Target, a nuclear transport factor 2 family protein from Parahaliea (possibly one domain of it): MRGKSMATGDANSDEVRERNSGNFRTMLKYLGNRDYDSCAKYLADDIYADWPYRPMPTIPDQVSGRENLIAYFRGESDGSQTEGLDEFTPLSYEIENIHHLVDPDVLIAEYSSHAQHIPSGKPYNNKYVGIMKFKGDKIFYWREYVNPAVIYEIYDMLKIPE

Starting design, an 83-residue minibinder: MSLEEELAEKVTRVFRKYSKKLEKAFEKVLKDPNNEELIIAFLKARHIIRILINFYPEYLDEEEVEKVFKLVRKFRKVIRERG

Structure prediction before any mutation:
């Protein structure tokens, strides 16, 4: 008796994988340049995002909803003192690897960002692993593993300023 | 005085010092919002305050911290809307 087999790697699935990869690249480009209106077009209205390695101790490590996520990036979240991307020169993102999975709606990316932190004058160079899940052509889940030590160096957290 | 009391006093003193600097820097930015040197001065004061908020929050007054949050939001609006 023949069991039913699922098609894997079909042309539609590969087309979805390439579309999703391109959309993630484009979303990061807009985000790094602080073009939040264009960035938002690639995000689902019910997106969930988190940072398992919390970037700063007193800011949220998870955000639900597109408008909340954009406010988070602007540093305008209610009740928190988020950094906001405007303290940096525009972030230049590079995607170093995209790993396509059996599920074409899920991808893992290795990427980096490069900028200067304006108030401290220090370089900001960070690396990420992101797990993204897509609903249609939009990201509805984004888990970003960031190196918080890079961020802590900018703030010289071991020394109370005079 | 105890070590804990000494730390609390230093954190409070530095926070209030830079909160005043932040307010004065904002007033200058408001009058000349395209002056990058004034914007950087604001960001430098804010940077010091963020160190205290993120790493020494137990020594800070919540109302004073909220006042800083409101000021930063005003600053961001001014910068976003500058010509």
């Amino acid at each position: 008796m023949r069991g039913k087999s699922m098609a894997t790697g079909d042309a539609n699935s590969d087309e979805v994988r390439e579309r999703n990869s391109g959309n993630f690249r484009t979303m990061l480009k807009y985000l790094g340049n602080r073009d939040y209106d264009s960035c938002a077009k690639y995000l689902a209205d019910d997106i969930y995002a988190d940072w398992p390695y919390r970037p700063m101790p007193t800011i949220p490590d998870q955000v639900s909803g597109r408008e909340n996520l954009i406010a988070y990036f602007r540093g305008e979240s209610d009740g928190s003192q988020t950094e906001g991307l405007d303290e940096f020169t525009p972030l230049s993102y590079e995607i170093e690897n995209i790993h396509h999975l059996v599920d074409p709606d899920v991808l893992i990316a290795e990427y980096s960002s490069h900028a200067q932190h304006i108030p401290s004058g220090k370089p900001y160079n960070n690396k990420y692993v992101g797990i993204m899940k897509f609903k249609g052509d939009k990201i509805f889940y984004w888990r970003e593993y960031v190196n918080p030590a890079v961020i802590y160096e900018i703030y010289d957290m071991l020394k109370i300023p005079e | 005085m105890s070590l804990e009391e000494e730390l609390a006093e230093k954190v409070t003193r530095v926070f209030r010092k830079y909160s005043k600097k932040l307010e004065k820097a904002f007033e200058k930015v408001l009058k000349d919002p395209n002056n990058e040197e004034l914007i950087i001065a604001f960001l430098k004061a804010r940077h010091i305050i963020r160190i205290l908020i993120n790493f020494y929050p137990e020594y800070l007054d919540e109302e004073e911290v909220e006042k800083v949050f409101k000021l930063v939001r005003k600053f961001r609006k001014v910068i976003r809307e500058r010509g």

The site was mostly loops. On the target it took in M56 to T58, a largely polar, acidic stretch from R74 to E87, H117 to S120, and the C-terminal run from Y152 to E162. Binder helix 1 lay against target I160 to E162, helix 2 crossed the middle of the site, and helix 3 followed the acidic stretch. All structures and binding effects here came from computation alone, with nothing measured. Each mutant was built on, and compared with, the best design so far, called the template. Swaps always refer to the binder.

The K10Y/R76Y mutant seemed, by prediction, to bind less strongly than the template. K10 on helix 1 had formed a salt bridge with target E162, while R76 on helix 3 had paired with target D86 and hydrogen-bonded to nearby backbone. The mutant had no reliable pose. Losing positive charge beside two acids was a plausible cause, though neither swap was tested alone. The template stayed.

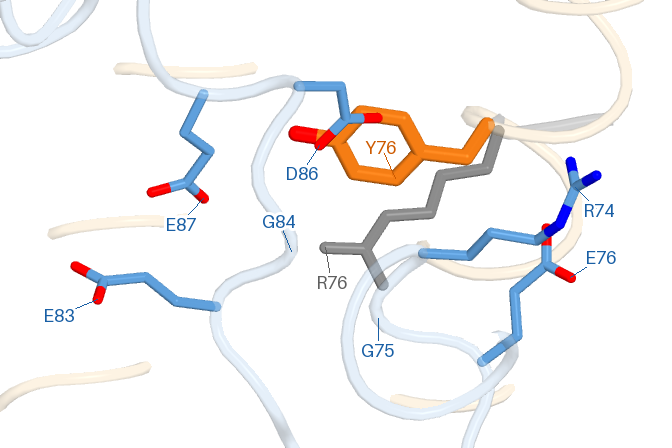
R76Y laid onto the earlier pose near target R74, E83 and D86, with the old side chain gray, the new one orange and target residues blue. Dashes in these pictures mark polar contacts in a single prediction; a bond that most other predictions lack is treated as absent in the text.

Mutant R50A was predicted to enhance affinity. The arginine, on helix 2, had bridged to target E87 and bonded to the backbone of Q81 and T82. Alanine kept only the packing against target E83 and Y155, but its neighbors gained: binder R46 paired with target D86, N54 bonded to E83, and F69 reached T82. A small residue perhaps let the surrounding side chains settle better. This became the template.

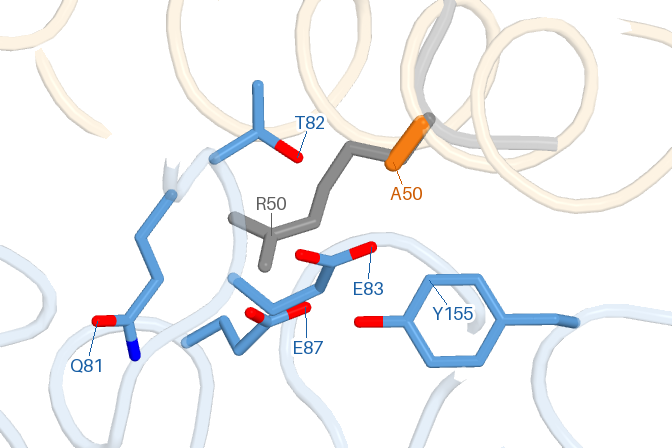
R50A with target Q81, T82, E83, E87 and Y155.

The Y18I/R46M mutant was modelled as binding far worse. Y18 on helix 1 had only grazed target E162, whereas R46 on helix 2 had held target D86 and E87 through salt bridges and bonded to the T82 backbone. Methionine could replace none of those polar contacts, making it the likelier culprit, although the swaps came together. No dependable pose emerged, and both were dropped.

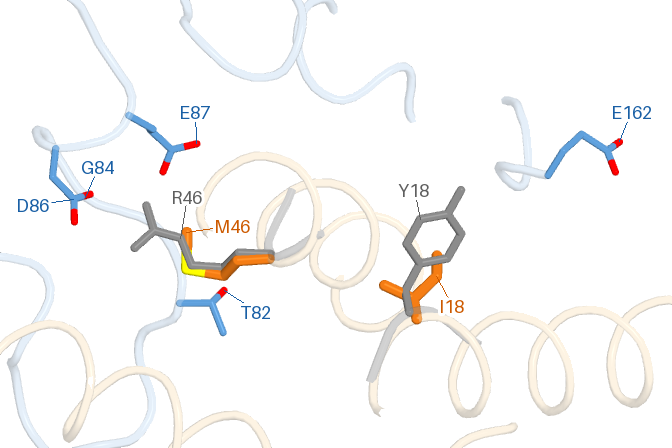
Y18I/R46M laid onto the earlier pose, with target T82, D86, E87 and E162.

Honestly, the F55L mutant looked like a wash in the prediction. The ring at the end of helix 2 had rested on target M56, P57, Y152 and M157, and leucine retained only M157. Binder N54 also picked up M157, while V14 lost target P161. The contacts did not explain why the thinner packing cost so little. F55 stayed.

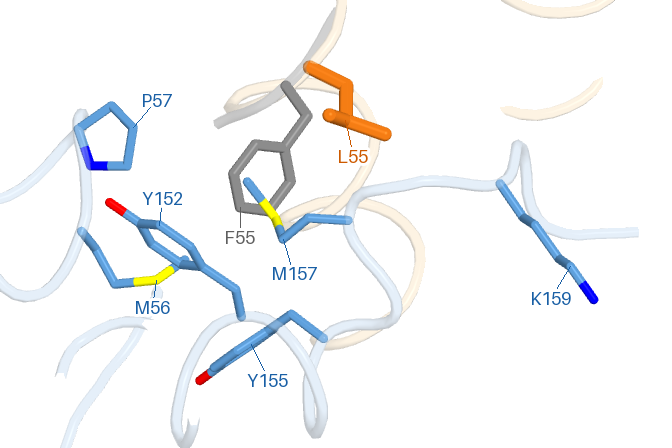
F55L with target M56, P57, Y152 and M157.

The F69A/R80A mutant appeared to bind much less strongly in the model. Both swaps trimmed helix 3, where F69 had covered target S80 and T82, and R80 had paired with target E76 while sitting near the like-charged R74. No pose could be trusted. Relieving that repulsion apparently did not repay the lost packing and salt bridge, but the blame could not be divided. The template was unchanged.

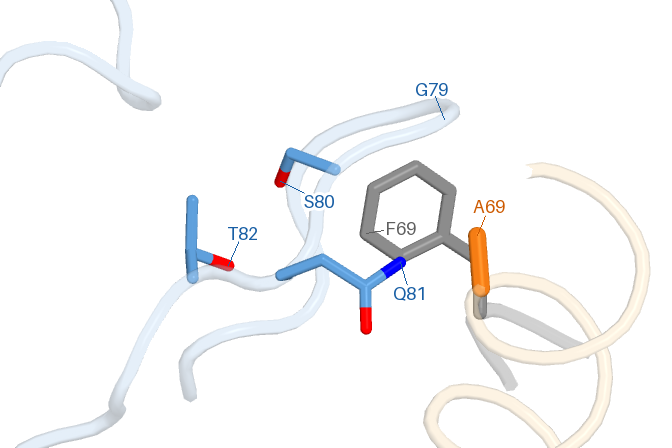
F69A with target G79, S80, Q81 and T82.

Mutant I48G was computed to roughly preserve affinity. Isoleucine on helix 2 had packed against target P161, which glycine hardly reached. Binder Y18 and L52 met the proline instead, and V14 reached target I160, perhaps compensating. Some contacts elsewhere lapsed, including the salt bridge from binder K10 to target E162. I48 was kept.

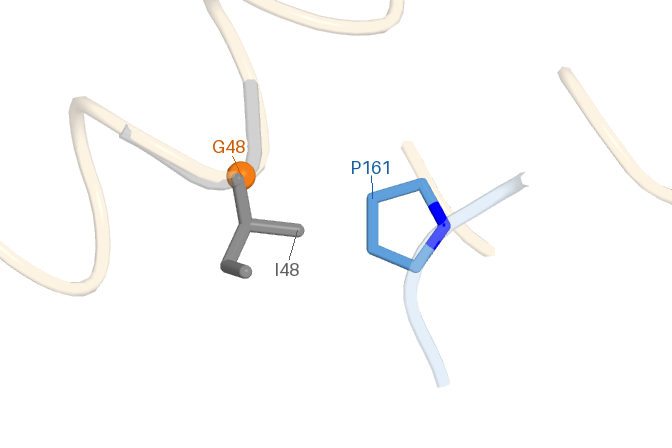
I48G with target P161.

The R46V mutant was predicted to bind far worse, and it yielded no credible pose. This time position 46 changed alone. Valine, short and nonpolar, could neither pair with target D86 and E87 nor bond to T82, and its branched side chain is also less suited to a helix. The lost polar contacts were the likely problem. R46 remained.

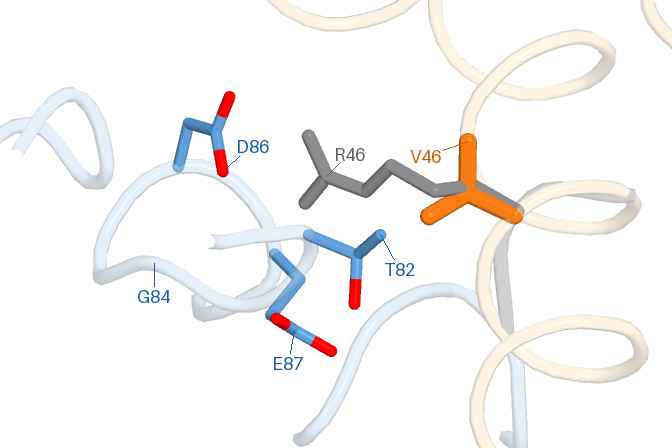
R46V laid onto the earlier pose, with target T82, D86 and E87.

The K74E mutant came out of the calculation as a wash. Neither lysine nor glutamate at this helix 3 position made steady contact with the target, which probably explained why a charge reversal mattered so little. Binder A50 and R76 lost contacts with target E83 at no evident cost. The swap was not adopted.

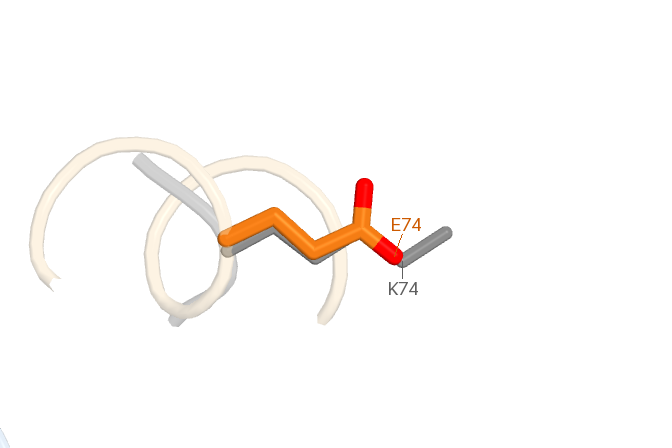
K74E, with no target residue close enough to be drawn.

It seemed from the model that the A50F mutant bound less strongly than the template. The ring packed on target T82 and E83 but gave up Y155. Along helix 2, binder R46 lost its bond to the target T82 backbone, H47 lost I154, and I51 lost P161, despite new packing on target I160 elsewhere. As with the original arginine, bulk here appeared to disturb the neighbors. Alanine stayed.

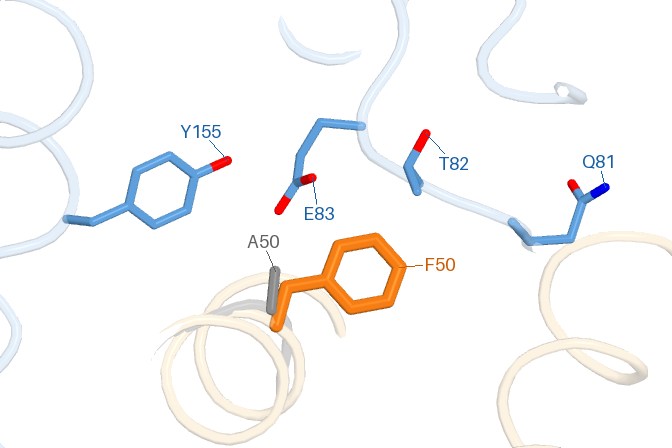
A50F with target Q81, T82, E83 and Y155.

Mutant I51K/R76K was computed to raise affinity. I51 on helix 2 had simply packed against target Y155 and P161. Lysine still lay on Y155, and added hydrogen bonds to the backbone of Y155, D156 and K159, whose carbonyls would suit its charged tip. K76 kept backbone bonds to target R74 and G75 but lost the others, along with the D86 salt bridge. Binder K10 and V14 gained contacts with target I160, and F55 with Y155. The contacts pointed toward K51, though neither swap was isolated. Both entered the template.

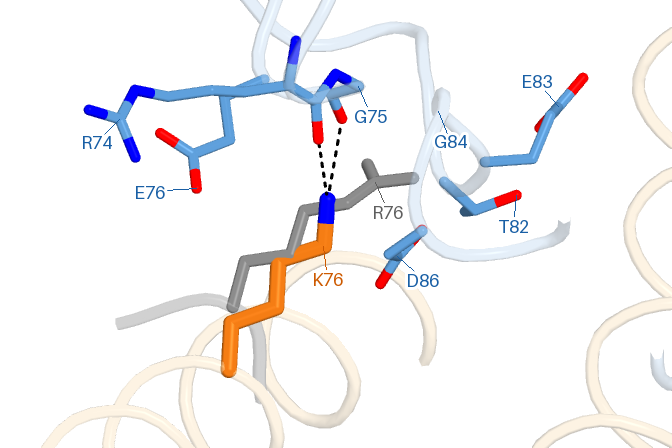
R76K with target R74, G75, E76, E83 and D86.

The R46F mutant was expected to bind far worse, with no convincing pose. Phenylalanine offered bulk but no charge or hydrogen-bond donor for target T82, D86 and E87. After methionine and valine, this suggested that the acidic patch disfavored hydrophobic side chains of any size. The template kept its arginine.

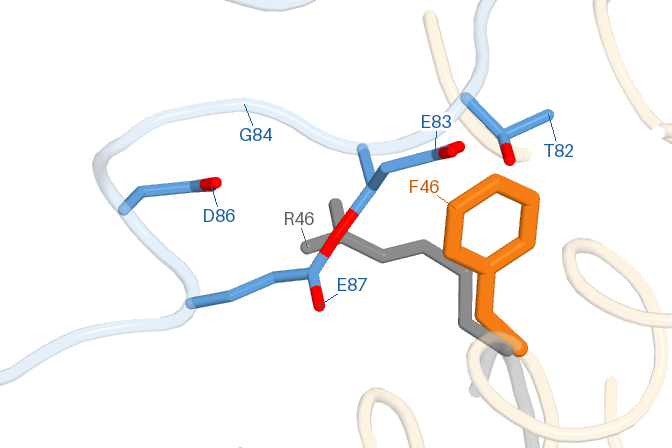
R46F laid onto the earlier pose, with target T82, E83, D86 and E87.

Frankly, the L43E/N54D mutant looked like a large step backward in the prediction. On helix 2, L43 had rested on target P119, and N54 had packed along target M56 to T58 while bonding to T58 and E83. Aspartate lacks the amide donor, and both swaps brought negative charge toward an acidic surface. Either might have been why no pose was reliable. Neither was kept.

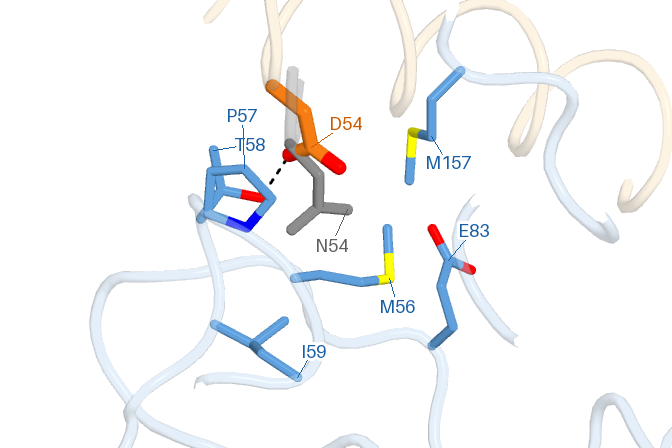
N54D with target M56, P57, T58 and E83.

The K10M/H47M mutant seemed, as modelled, to bind about as strongly as the template. M10 still packed on target I160 but lost lysine's backbone bond there and its salt bridge to E162. In mid-helix 2, M47 kept histidine's contacts with target H117, P119 and Y155, trading I154 for S120, while binder F55 lost Y155. Packing may have sufficed at both positions, unless opposing effects cancelled. The template stood.

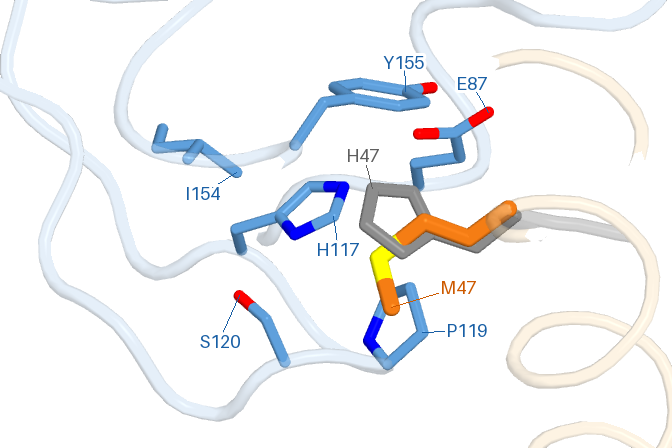
H47M with target H117, P119, S120, I154 and Y155.

Mutant H47E was predicted to lower affinity. Glutamate still touched target P119 and Y155 but lost H117 and I154. Given that methionine had been tolerated in its pair, this pocket seemed to want a neutral side chain able to fill it, and the nearby target E87 may have repelled a carboxylate. H47 was retained.

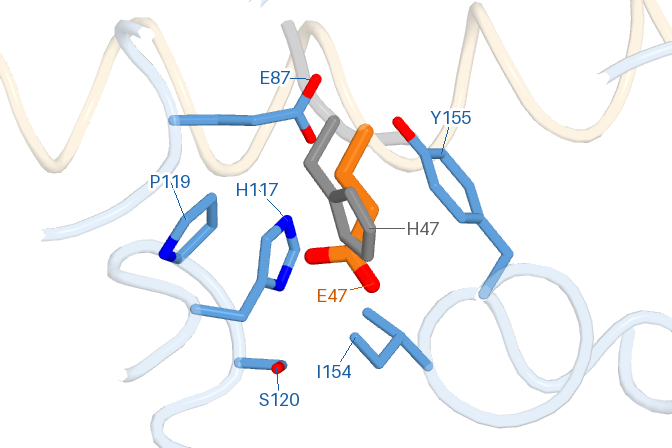
H47E with target E87, H117, P119, I154 and Y155.

The R46N/I53R mutant was modelled as binding better. Asparagine gave up the salt bridges to target D86 and E87 but hydrogen-bonded to T82. Farther along helix 2, I53 had scarcely reached target T58 and T82, whereas arginine bonded to T82 and the S80 backbone. Position 46 thus did not strictly need a charge. Staying polar may have been enough, or R53 may have covered the loss. The pair was carried forward together.

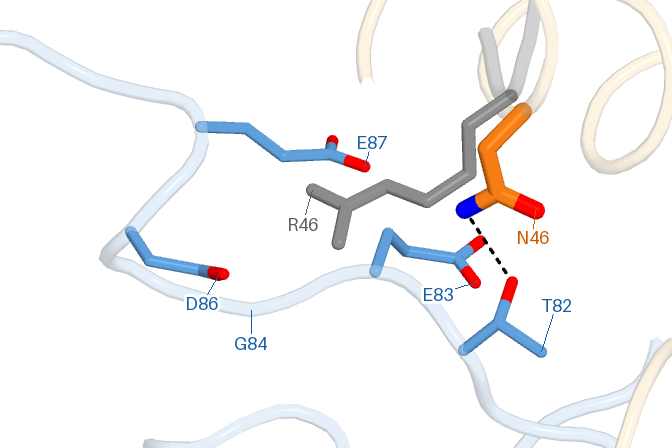
R46N with target T82, E83, D86 and E87.

The F69V mutant looked like an improvement in the calculation. Valine on helix 3 kept the packing on target S80 and T82 and let go of G79. Fewer contacts did not by themselves explain a gain. A compact side chain may have fitted better against the loop that binder R53 now also held. The earlier alanine had come with R80A, so it set no clear lower limit on size. V69 joined the template.

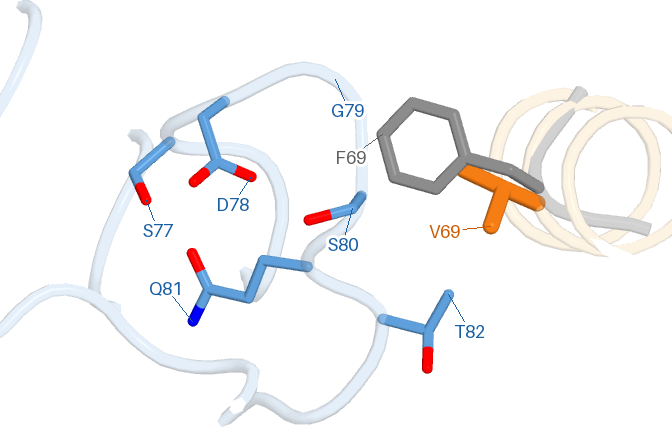
F69V with target G79, S80, Q81 and T82.

It appeared that the L43Q mutant had about the same predicted affinity as the template. Glutamine preserved the packing on target P119 and added a bond to the D86 backbone, and binder L52 reached target I160. The new bond perhaps only repaid the cost of shielding a polar group from water. L43 stayed.

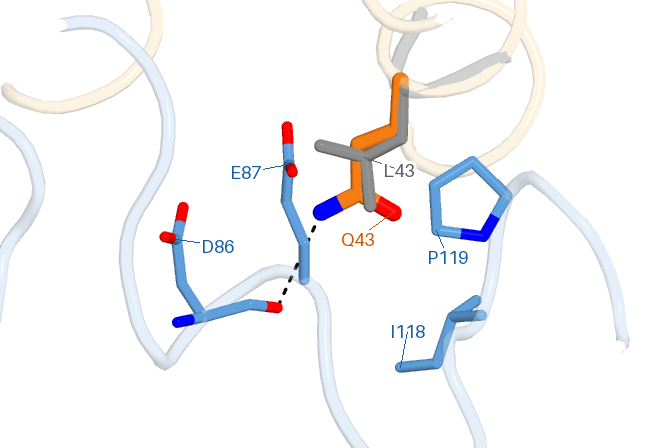
L43Q with target D86, E87, I118 and P119.

Mutant A50R was computed to lower affinity sharply. The restored arginine formed a salt bridge with target E87 and a hydrogen bond to Y155. However, binder R53 shifted onto target Q81, losing T58 and its bond to the S80 backbone, and binder I40 lost target I118. A large residue at 50 again seemed to cost its neighbors more than it earned. The swap was rejected.

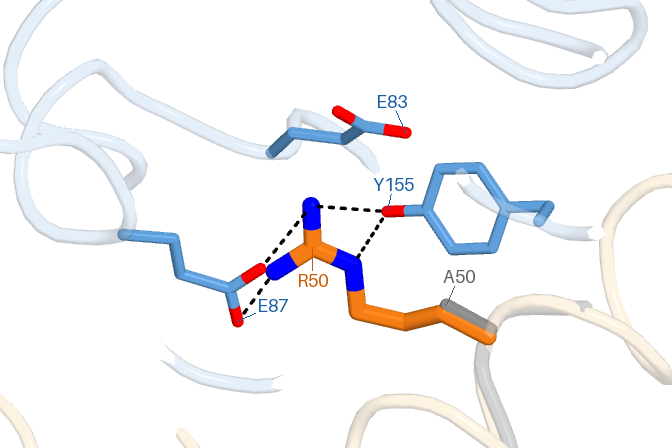
A50R with target E83, E87 and Y155.

The best design carried R46N/R50A/I51K/I53R/F69V/R76K and was predicted, with a confident interface, to bind far better than the start: MSLEEELAEKVTRVFRKYSKKLEKAFEKVLKDPNNEELIIAFLKANHIIAKLRNFYPEYLDEEEVEKVVKLVRKFKKVIRERG

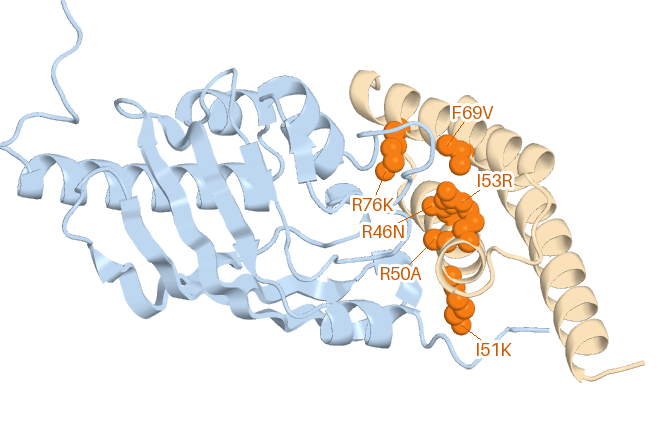
The whole final complex, with the target pale blue, the binder pale orange and side chains that differ from the start as orange spheres.

The predictions favored a binder that combined hydrogen bonds to the target's loop backbone with well-fitted packing. Helix 2 carried the center: a neutral, space-filling residue at 47 against target H117, P119 and Y155, a small one at 50 over E83, lysine at 51 toward the backbone of Y155, D156 and K159, arginine at 53 toward S80 and T82, and asparagine at 54 on T58. Position 46 favored a polar hydrogen-bond donor. The support for N46, K51, R53 and K76 came from paired swaps.

On helix 3, the models preferred valine to phenylalanine at 69 and retained positive residues at 76 and 80, facing target D86 and E76 in the final complex. Helix 1 covered target I160 to E162, while binder positions 43, 48, 55 and 74 tolerated the single swaps tried. The predictions argued against hydrophobic residues at 46, bulk at 50 even when it made a salt bridge, an acid at 47 or acids at 43 and 54 together, and trimming both 69 and 80 to alanine.